The site on this bacterial YCII-related domain-containing protein mixes leucine, valine, methionine, proline and phenylalanine with histidines, hydroxyl groups and an arginine, spread over helices, strands and loops. A nanobody binding there has to cover the greasy patches without stranding polar groups away from water. All complexes here were modeled, and every binding outcome is a prediction drawn from them, not a measurement.

Target sequence: MSDVTHYLYKIQPSRPEMLTHGPTPKEAEIVSQHFAYLKQLTEQGVVILAGRTLNTDESSFGIVILQADSETTARQVMNHDPAVKHEVMHAELFPYRIALMAQNDGP

Starting nanobody: QVQLQESGGGLVQAGGSLRLSCVASGRISSDTRSVWFRQAPGKERKFVAAILGGDTYYAESVKGRFTISRDNAKNTVHLQMNSLKPEDTAVYYCHSWDLITYISYWGKGTQVTVSS

Predicted starting complex, target first:
């Protein structure tokens, strides 16, 4: 059983007004740490892709696609995300299969 | 790096008006939300008003008296403050927040003092 090698977590603000009214100073600090966390994991190859939808209503969401050899490991990655840990955002984890990925042509 | 500079603060009598400006130096993405916060002595920074594109939001205590606006050509955000009350006395901070990277920039603040 080794054919699940990717996981996705969907992430959304716990307080929707963070996106419309801006963050509190505490929220701003924590989401800055959240971005740094994901950037480091992306550089290490643990995170394959991280992004968010550009709308700011309650339907907006971010996704993080990561590599892990077990659900337990993937859940630890999700739960150590500063935004999740400090409950500034909430997240849900799914096993995931990358079916297609475009080649980045770059500059 | 982006640096934010507030201006337009000062001393004004109750019922008066002030116009605050926040000028950004450096590159700002179109996904940047601009926010005014204020902080009274000994209290936490509190939300005043926010703007992204054409959408504006206000704290209940300032609705109808304050107007936030943005001049993209000048990289400037304004806060027009009318019908000022002594309770509006605070240091006002400009905040710029990138919705993609979550990078925050804060200005150093401008003092607004409303005398009764």
């Amino acid at each position: 059983m080794s054919d699940v090698t990717h996981y996705l977590y969907k992430i959304q603000p716990s307080r929707p007004e963070m996106l419309t009214h801006g963050p509190t100073p505490k929220e701003a600090e924590i989401v800055s740490q959240h971005f740094a966390y994901l950037k480091q994991l992306t550089e290490q190859g643990v995170v394959i892709l991280a992004g968010r939808t550009l709308n700011t209503d309650e339907s907006s969401f971010g996704i993080v696609i990561l590599q892990a050899d077990s659900e337990t490991t993937a859940r630890q990655v999700m739960n150590h995300d500063p935004a999740v840990k400090h409950e500034v955002m909430h997240a849900e984890l799914f096993p995931y299969r990358i079916a297609l990925m475009a080649q980045n042509d770059g500059p | 790096q982006v640096q934010l500079q507030e201006s337009g603060g000062g001393l004004v009598q109750a019922g008066g008006s002030l116009r605050l400006s926040c000028v950004a130096s450096g590159r700002i993405s179109s996904d940047t939300r601009s926010v005014w916060f204020r902080q009274a002595p000994g209290k936490e920074r509190k939300f005043v008003a926010a703007i992204l594109g054409g959408d504006t939001y206000y704290a209940e205590s300032v609705k109808g008296r304050f107007t936030i606006s943005r001049d993209n050509a000048k990289n400037t955000v304004h806060l027009q403050m009318n019908s000022l009350k002594p309770e509006d006395t605070a240091v006002y901070y400009c905040h710029s927040w990138d919705l993609i990277t979550y990078i925050s920039y804060w200005g150093k603040g401008t003092q607004v003092t409303v005398s009764s």

Numbering runs sequentially along each chain, not by an antibody scheme. At the start, the binder's R33 in CDR1 hydrogen-bonded to the backbone of target L19 and T20, while its F47, A50 and Y57 gathered around target H21. CDR3 spanned the site from the target's M18 and P23 to its F35 and R52.

The first round combined Y57->T in CDR2 with Y102->I and S104->F in CDR3, and predicted binding was much weaker. Y57 had rested on target T20 and H21, Y102 on V31, H34 and M89, and S104 had grazed A28. The variant could not be placed reliably, so lost rings and added bulk could not be told apart as causes.

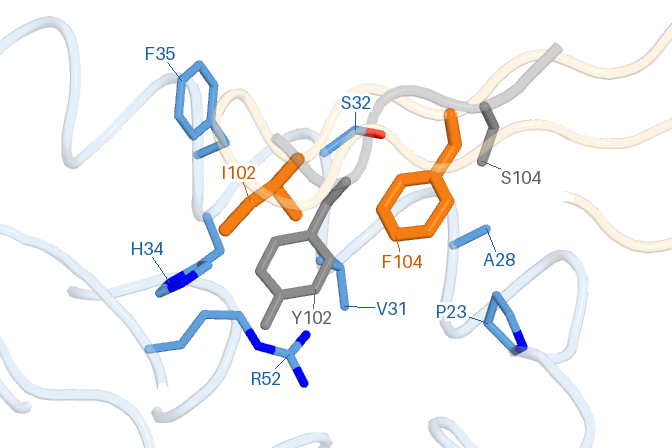
Y102->I and S104->F near target A28, V31 and H34, with old side chains gray, new ones orange and target residues blue. Only one of the repeated predictions is pictured each time, with dashes for its possible hydrogen bonds; the text goes by what most predictions agree on, which may be fewer bonds.

Y102->V alone was expected to reduce affinity. Valine kept target V31 and picked up F35 but no longer reached H34 or M89, while binder T101 lost F35 and framework R45 lost P25. A short branched side chain probably could not span the patch that the ring had covered.

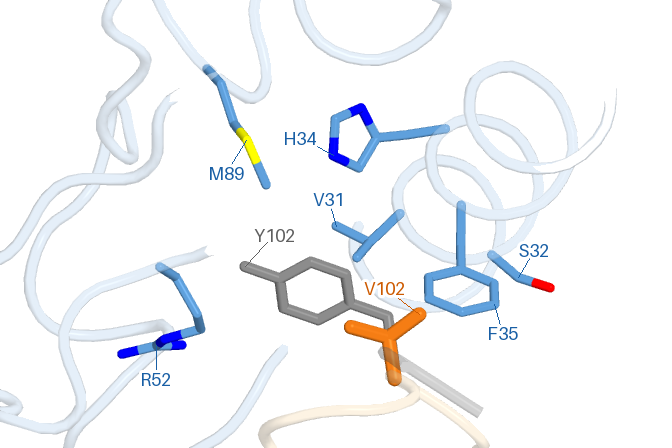
Y102->V with target V31, H34, F35 and M89.

With Y57->G, L99->Y and Y102->R, the design came out far behind in the prediction. No dependable complex emerged. Glycine removed the side chain facing target T20 and H21, arginine brought charge to the position facing V31 and M89, and CDR3 position 99, previously just skimming L19, R52 and T56, grew larger. Any of these might have contributed.

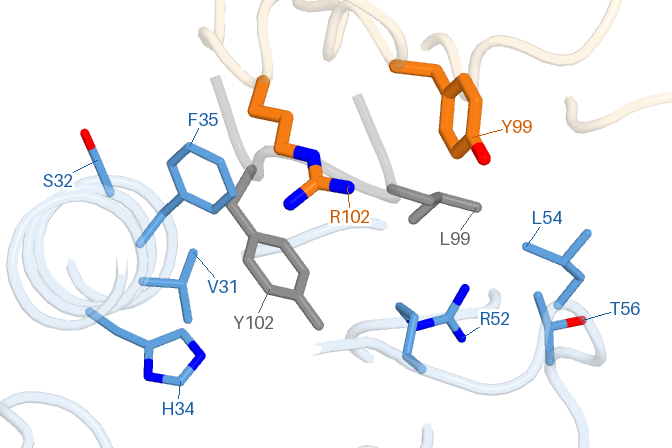
Y102->R and L99->Y, overlaid on the earlier design's pose, near target V31, H34, R52 and L54.

R33->I, W97->F and S104->N together left predicted binding about the same. Isoleucine traded the hydrogen bonds to the target backbone for packing against L19, T20 and G22. In CDR3, phenylalanine retained tryptophan's contacts with target M18, P23 and V31 but gave up L19, which binder L99 now touched. Asparagine hydrogen-bonded to target S32 and the A28 backbone. Gains and losses may have canceled, and the mutations were not kept.

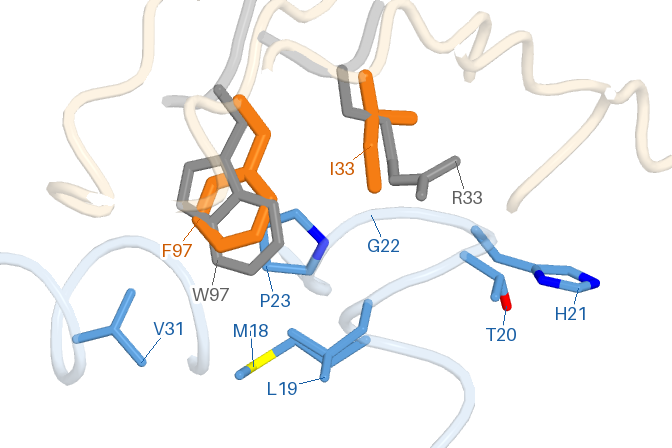
R33->I and W97->F beside target M18, L19, T20, P23 and V31.

Pairing R33->Y with L99->Y gave what was expected to be a much weaker binder. Tyrosine cannot reproduce the hydrogen-bonding geometry that arginine offered the backbone of target L19 and T20, and both positions gained rigid rings. Without a credible pose, the cause stayed open.

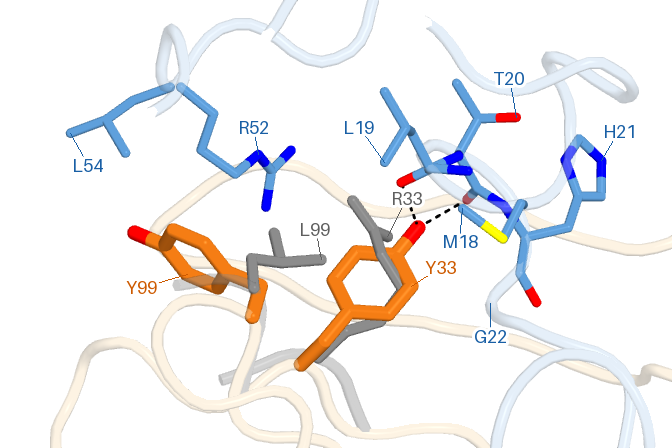
R33->Y and L99->Y near target L19, T20, R52 and L54.

Predicted binding was also far weaker after Y57->F, Y102->D and S104->R, and the model settled on no clear arrangement. Position 57 lost only a hydroxyl, but aspartate replaced the ring lying on target V31, H34 and M89, and a long cation replaced the serine near A28. The cost of burying charge was a plausible but untested explanation.

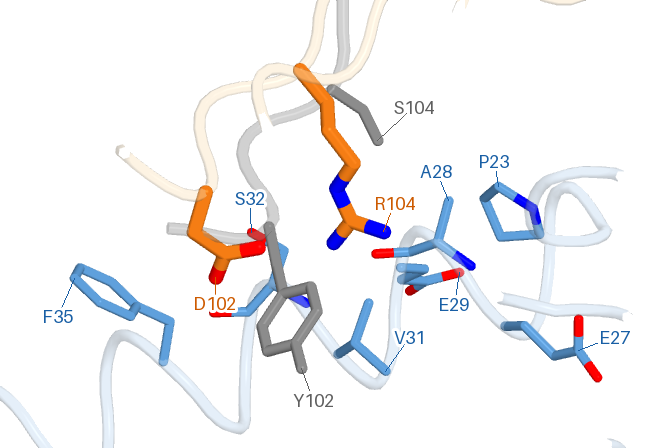
Y102->D and S104->R, superimposed on the earlier design's pose, near target A28, V31 and S32.

On its own, Y102->F made no appreciable difference to expected affinity and was not adopted. Phenylalanine covered target V31, H34 and M89 just as tyrosine had. Set beside the valine result, this suggested that the ring mattered and the hydroxyl was dispensable.

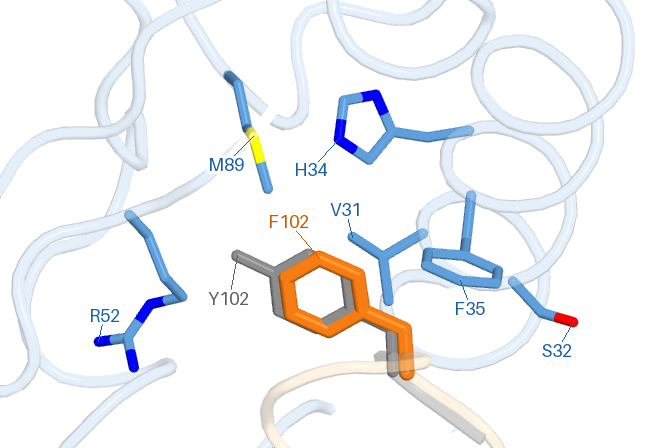
Y102->F against target V31, H34 and M89.

Y57->R came out level in the prediction. Arginine stayed against target T20 but left H21, and binder A50 and R45 lost H21 and P25, respectively. The contacts did not explain why these losses cost so little. The starting sequence remained the working design.

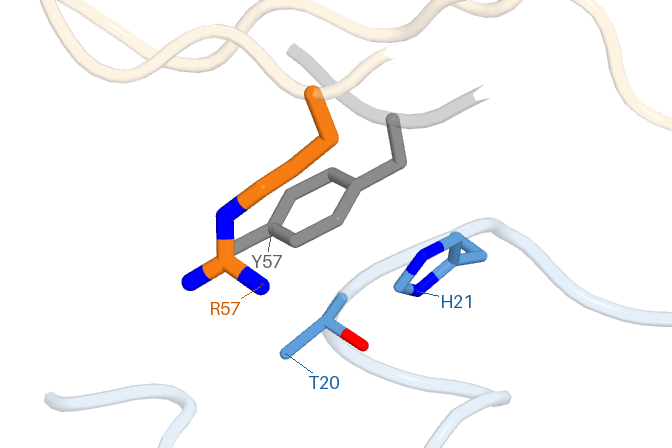
Y57->R beside target T20 and H21.

The CDR3 mutations L99->Q, T101->N and S104->N were expected to reduce affinity sharply. Amides replaced the leucine near target L19, the threonine resting on F35 and the serine near A28, and no trustworthy pose resulted. N104 had been tolerated in another combination, which hinted at lost nonpolar surface at 99 or 101.

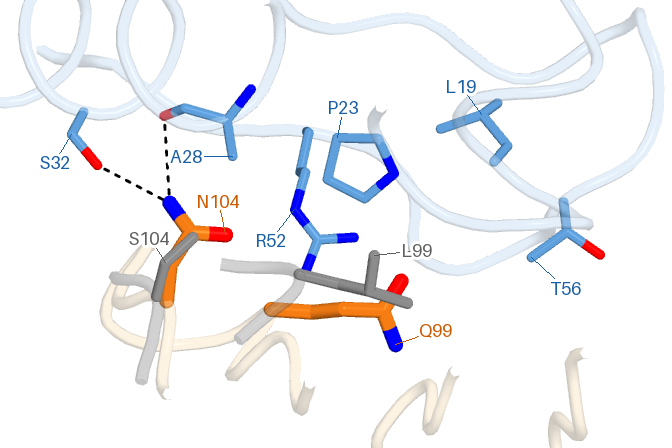
S104->N and L99->Q near target L19, A28, S32 and R52.

Y57->H, I100->V and Y102->F came out ahead in the prediction and gave the new working design. Histidine preserved contact with target T20 and H21, and phenylalanine with V31, H34 and M89. Where I100 had pressed on target R52, valine only brushed F35, R52 and L54. Binder V35 gained target H21, while R45 lost P25. The smaller side chains may have let the surfaces settle differently, but no single mutation could be credited.

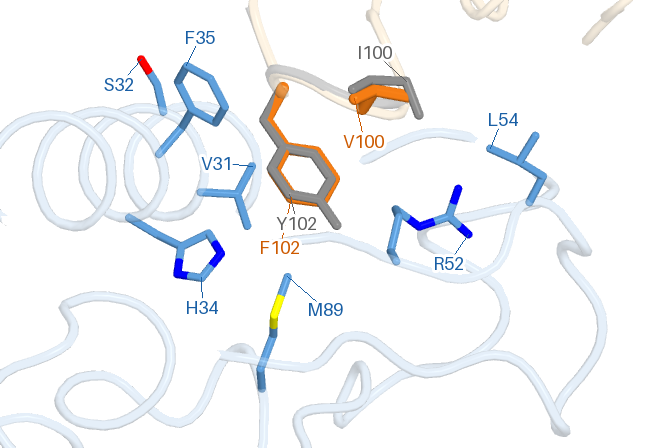
Y102->F and I100->V among target V31, H34, R52, L54 and M89.

On this background, L99->R made predicted binding much weaker. Leucine had hardly engaged the target, whereas arginine lay against L54 and hydrogen-bonded to its backbone, with its own backbone bonding to target R52. Binder V35 lost target H21. Placing a positive charge near R52, or fitting so long a side chain, may have cost more than the new contacts returned.

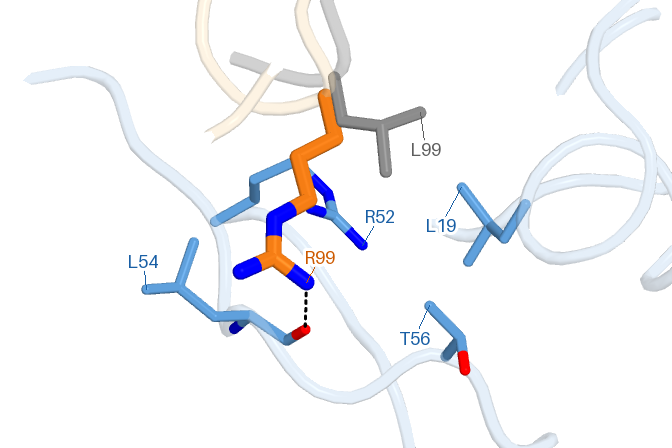
L99->R with target L19, R52, L54 and T56.

L99->K, V100->W and F102->I yielded a design expected to be a far weaker binder. It had no well-defined pose. Lysine and bulky tryptophan both entered positions near target R52, while the ring over V31, H34 and M89 disappeared, leaving several possible causes.

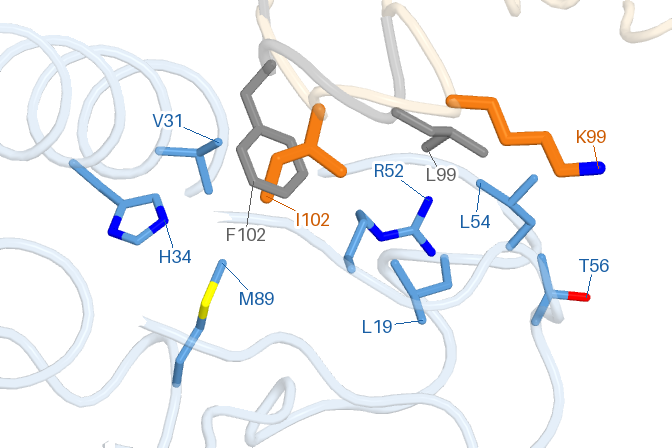
F102->I and L99->K near target V31, H34, R52 and M89.

The combination of H95->Y, W97->S and V100->L fell far behind in the prediction. H95 had sat on target P23, W97 across M18, L19, G22, P23 and V31, and V100 loosely near R52. Serine could hardly replace that broad tryptophan surface, though the mutations were not separated and the pose was too uncertain to read.

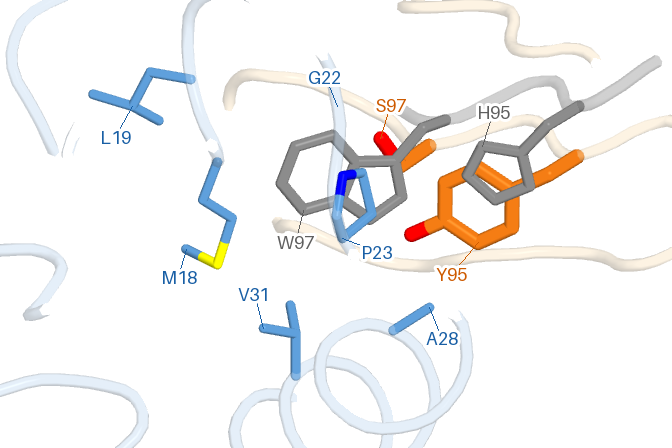
W97->S and H95->Y near target M18, L19, P23 and V31.

L99->I was expected to enhance affinity and joined the working design. In place of leucine's glancing contacts, the backbone at 99 hydrogen-bonded to target R52, and neighboring V100 now packed against R52 too. The arginine variant had also made that hydrogen bond, so the bond alone was insufficient. Branching near the backbone may have steadied CDR3 without adding bulk or charge.

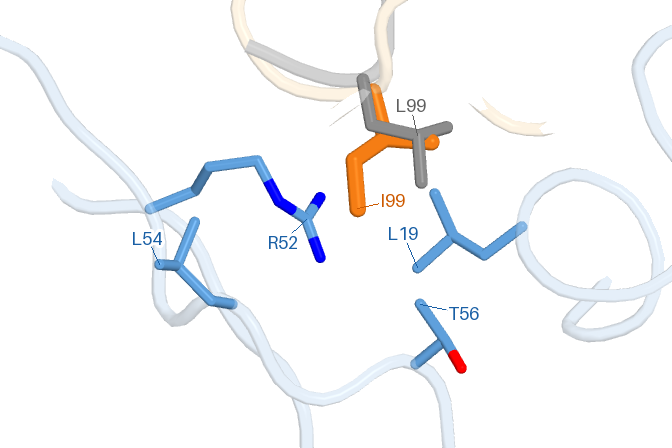
L99->I beside target L19, R52, L54 and T56.

After I99->Y, predicted binding was much weaker. Tyrosine retained the backbone bond to target R52, added one to the L54 backbone and lay against L54 and T56, while binder R33 lost its packing on target L19. The extra contacts did not account for the result. Since neutral tyrosine fared poorly just as arginine had, excess size or a buried polar tip seemed a likelier shared cause than charge.

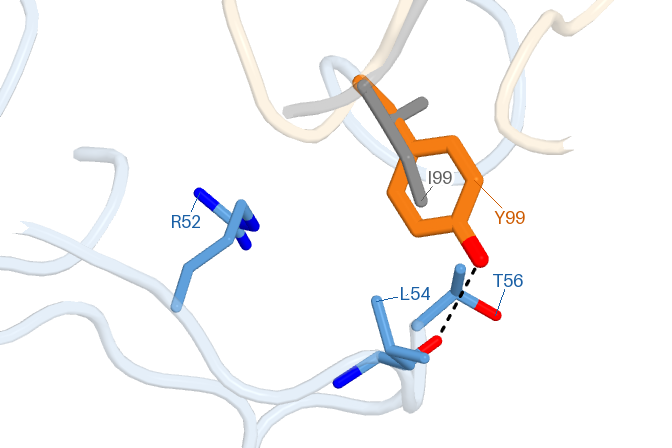
I99->Y with target R52, L54 and T56.

W97->F with I103->V produced stronger predicted binding, and both were kept. Tryptophan had been touching target M18, L19 and P23; phenylalanine touched M18, P23 and V31. Binder I99 took up packing on L19, while R33 lost it. Position 103 made no lasting target contact before or after. The smaller ring may have made room for I99, but an indirect effect of V103 could not be excluded.

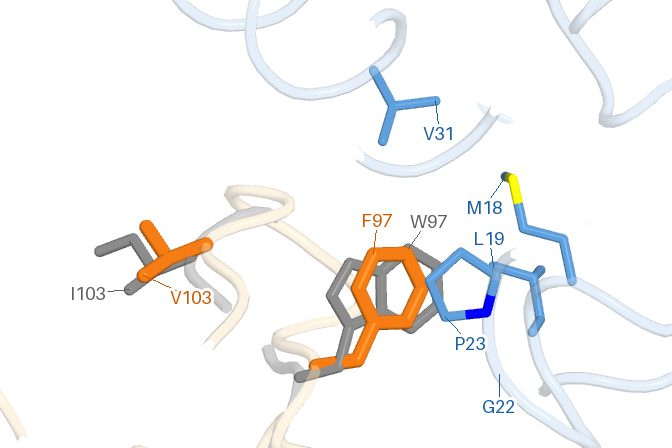
W97->F and I103->V, with target M18, L19, P23 and V31.

This was the best design overall, carrying Y57->H, W97->F, L99->I, I100->V, Y102->F and I103->V. It was expected to be a much stronger binder than the start, and its interface was modeled with confidence.

Final nanobody: QVQLQESGGGLVQAGGSLRLSCVASGRISSDTRSVWFRQAPGKERKFVAAILGGDTHYAESVKGRFTISRDNAKNTVHLQMNSLKPEDTAVYYCHSFDIVTFVSYWGKGTQVTVSS

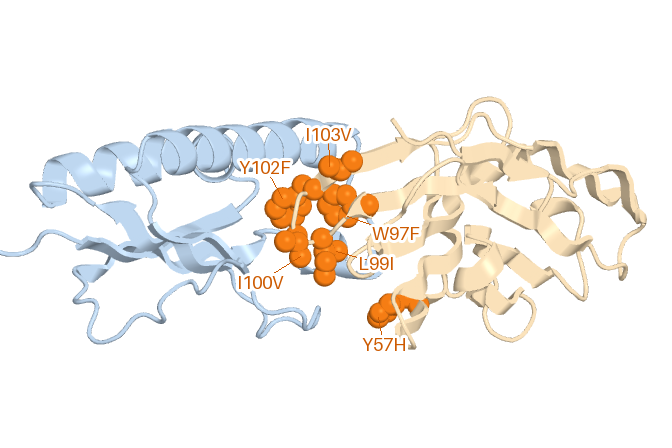
The whole final complex, with the target pale blue, the binder pale orange and side chains that differ from the start as orange spheres.

For this target, the predictions favored a largely nonpolar CDR3 with closely fitted side chains. That meant an aromatic ring at binder 102 over target V31, H34 and M89, another at 97 over M18, P23 and V31, and a compact, branched isoleucine at 99 against L19. Alongside them, binder H95 met target P23, V100 met R52 and T101 met F35. Outside CDR3, binder V35, F47 and H57 surrounded target H21, and R33 hydrogen-bonded to T56 and the backbone of L19 and T20, although neither 33 nor 57 appeared to demand one particular residue. The predictions argued against shrinking 102 to valine and against arginine or tyrosine at 99, even where those larger side chains added hydrogen bonds. Charge at 102 and serine at 97 also looked unfavorable, but were tested only in combinations.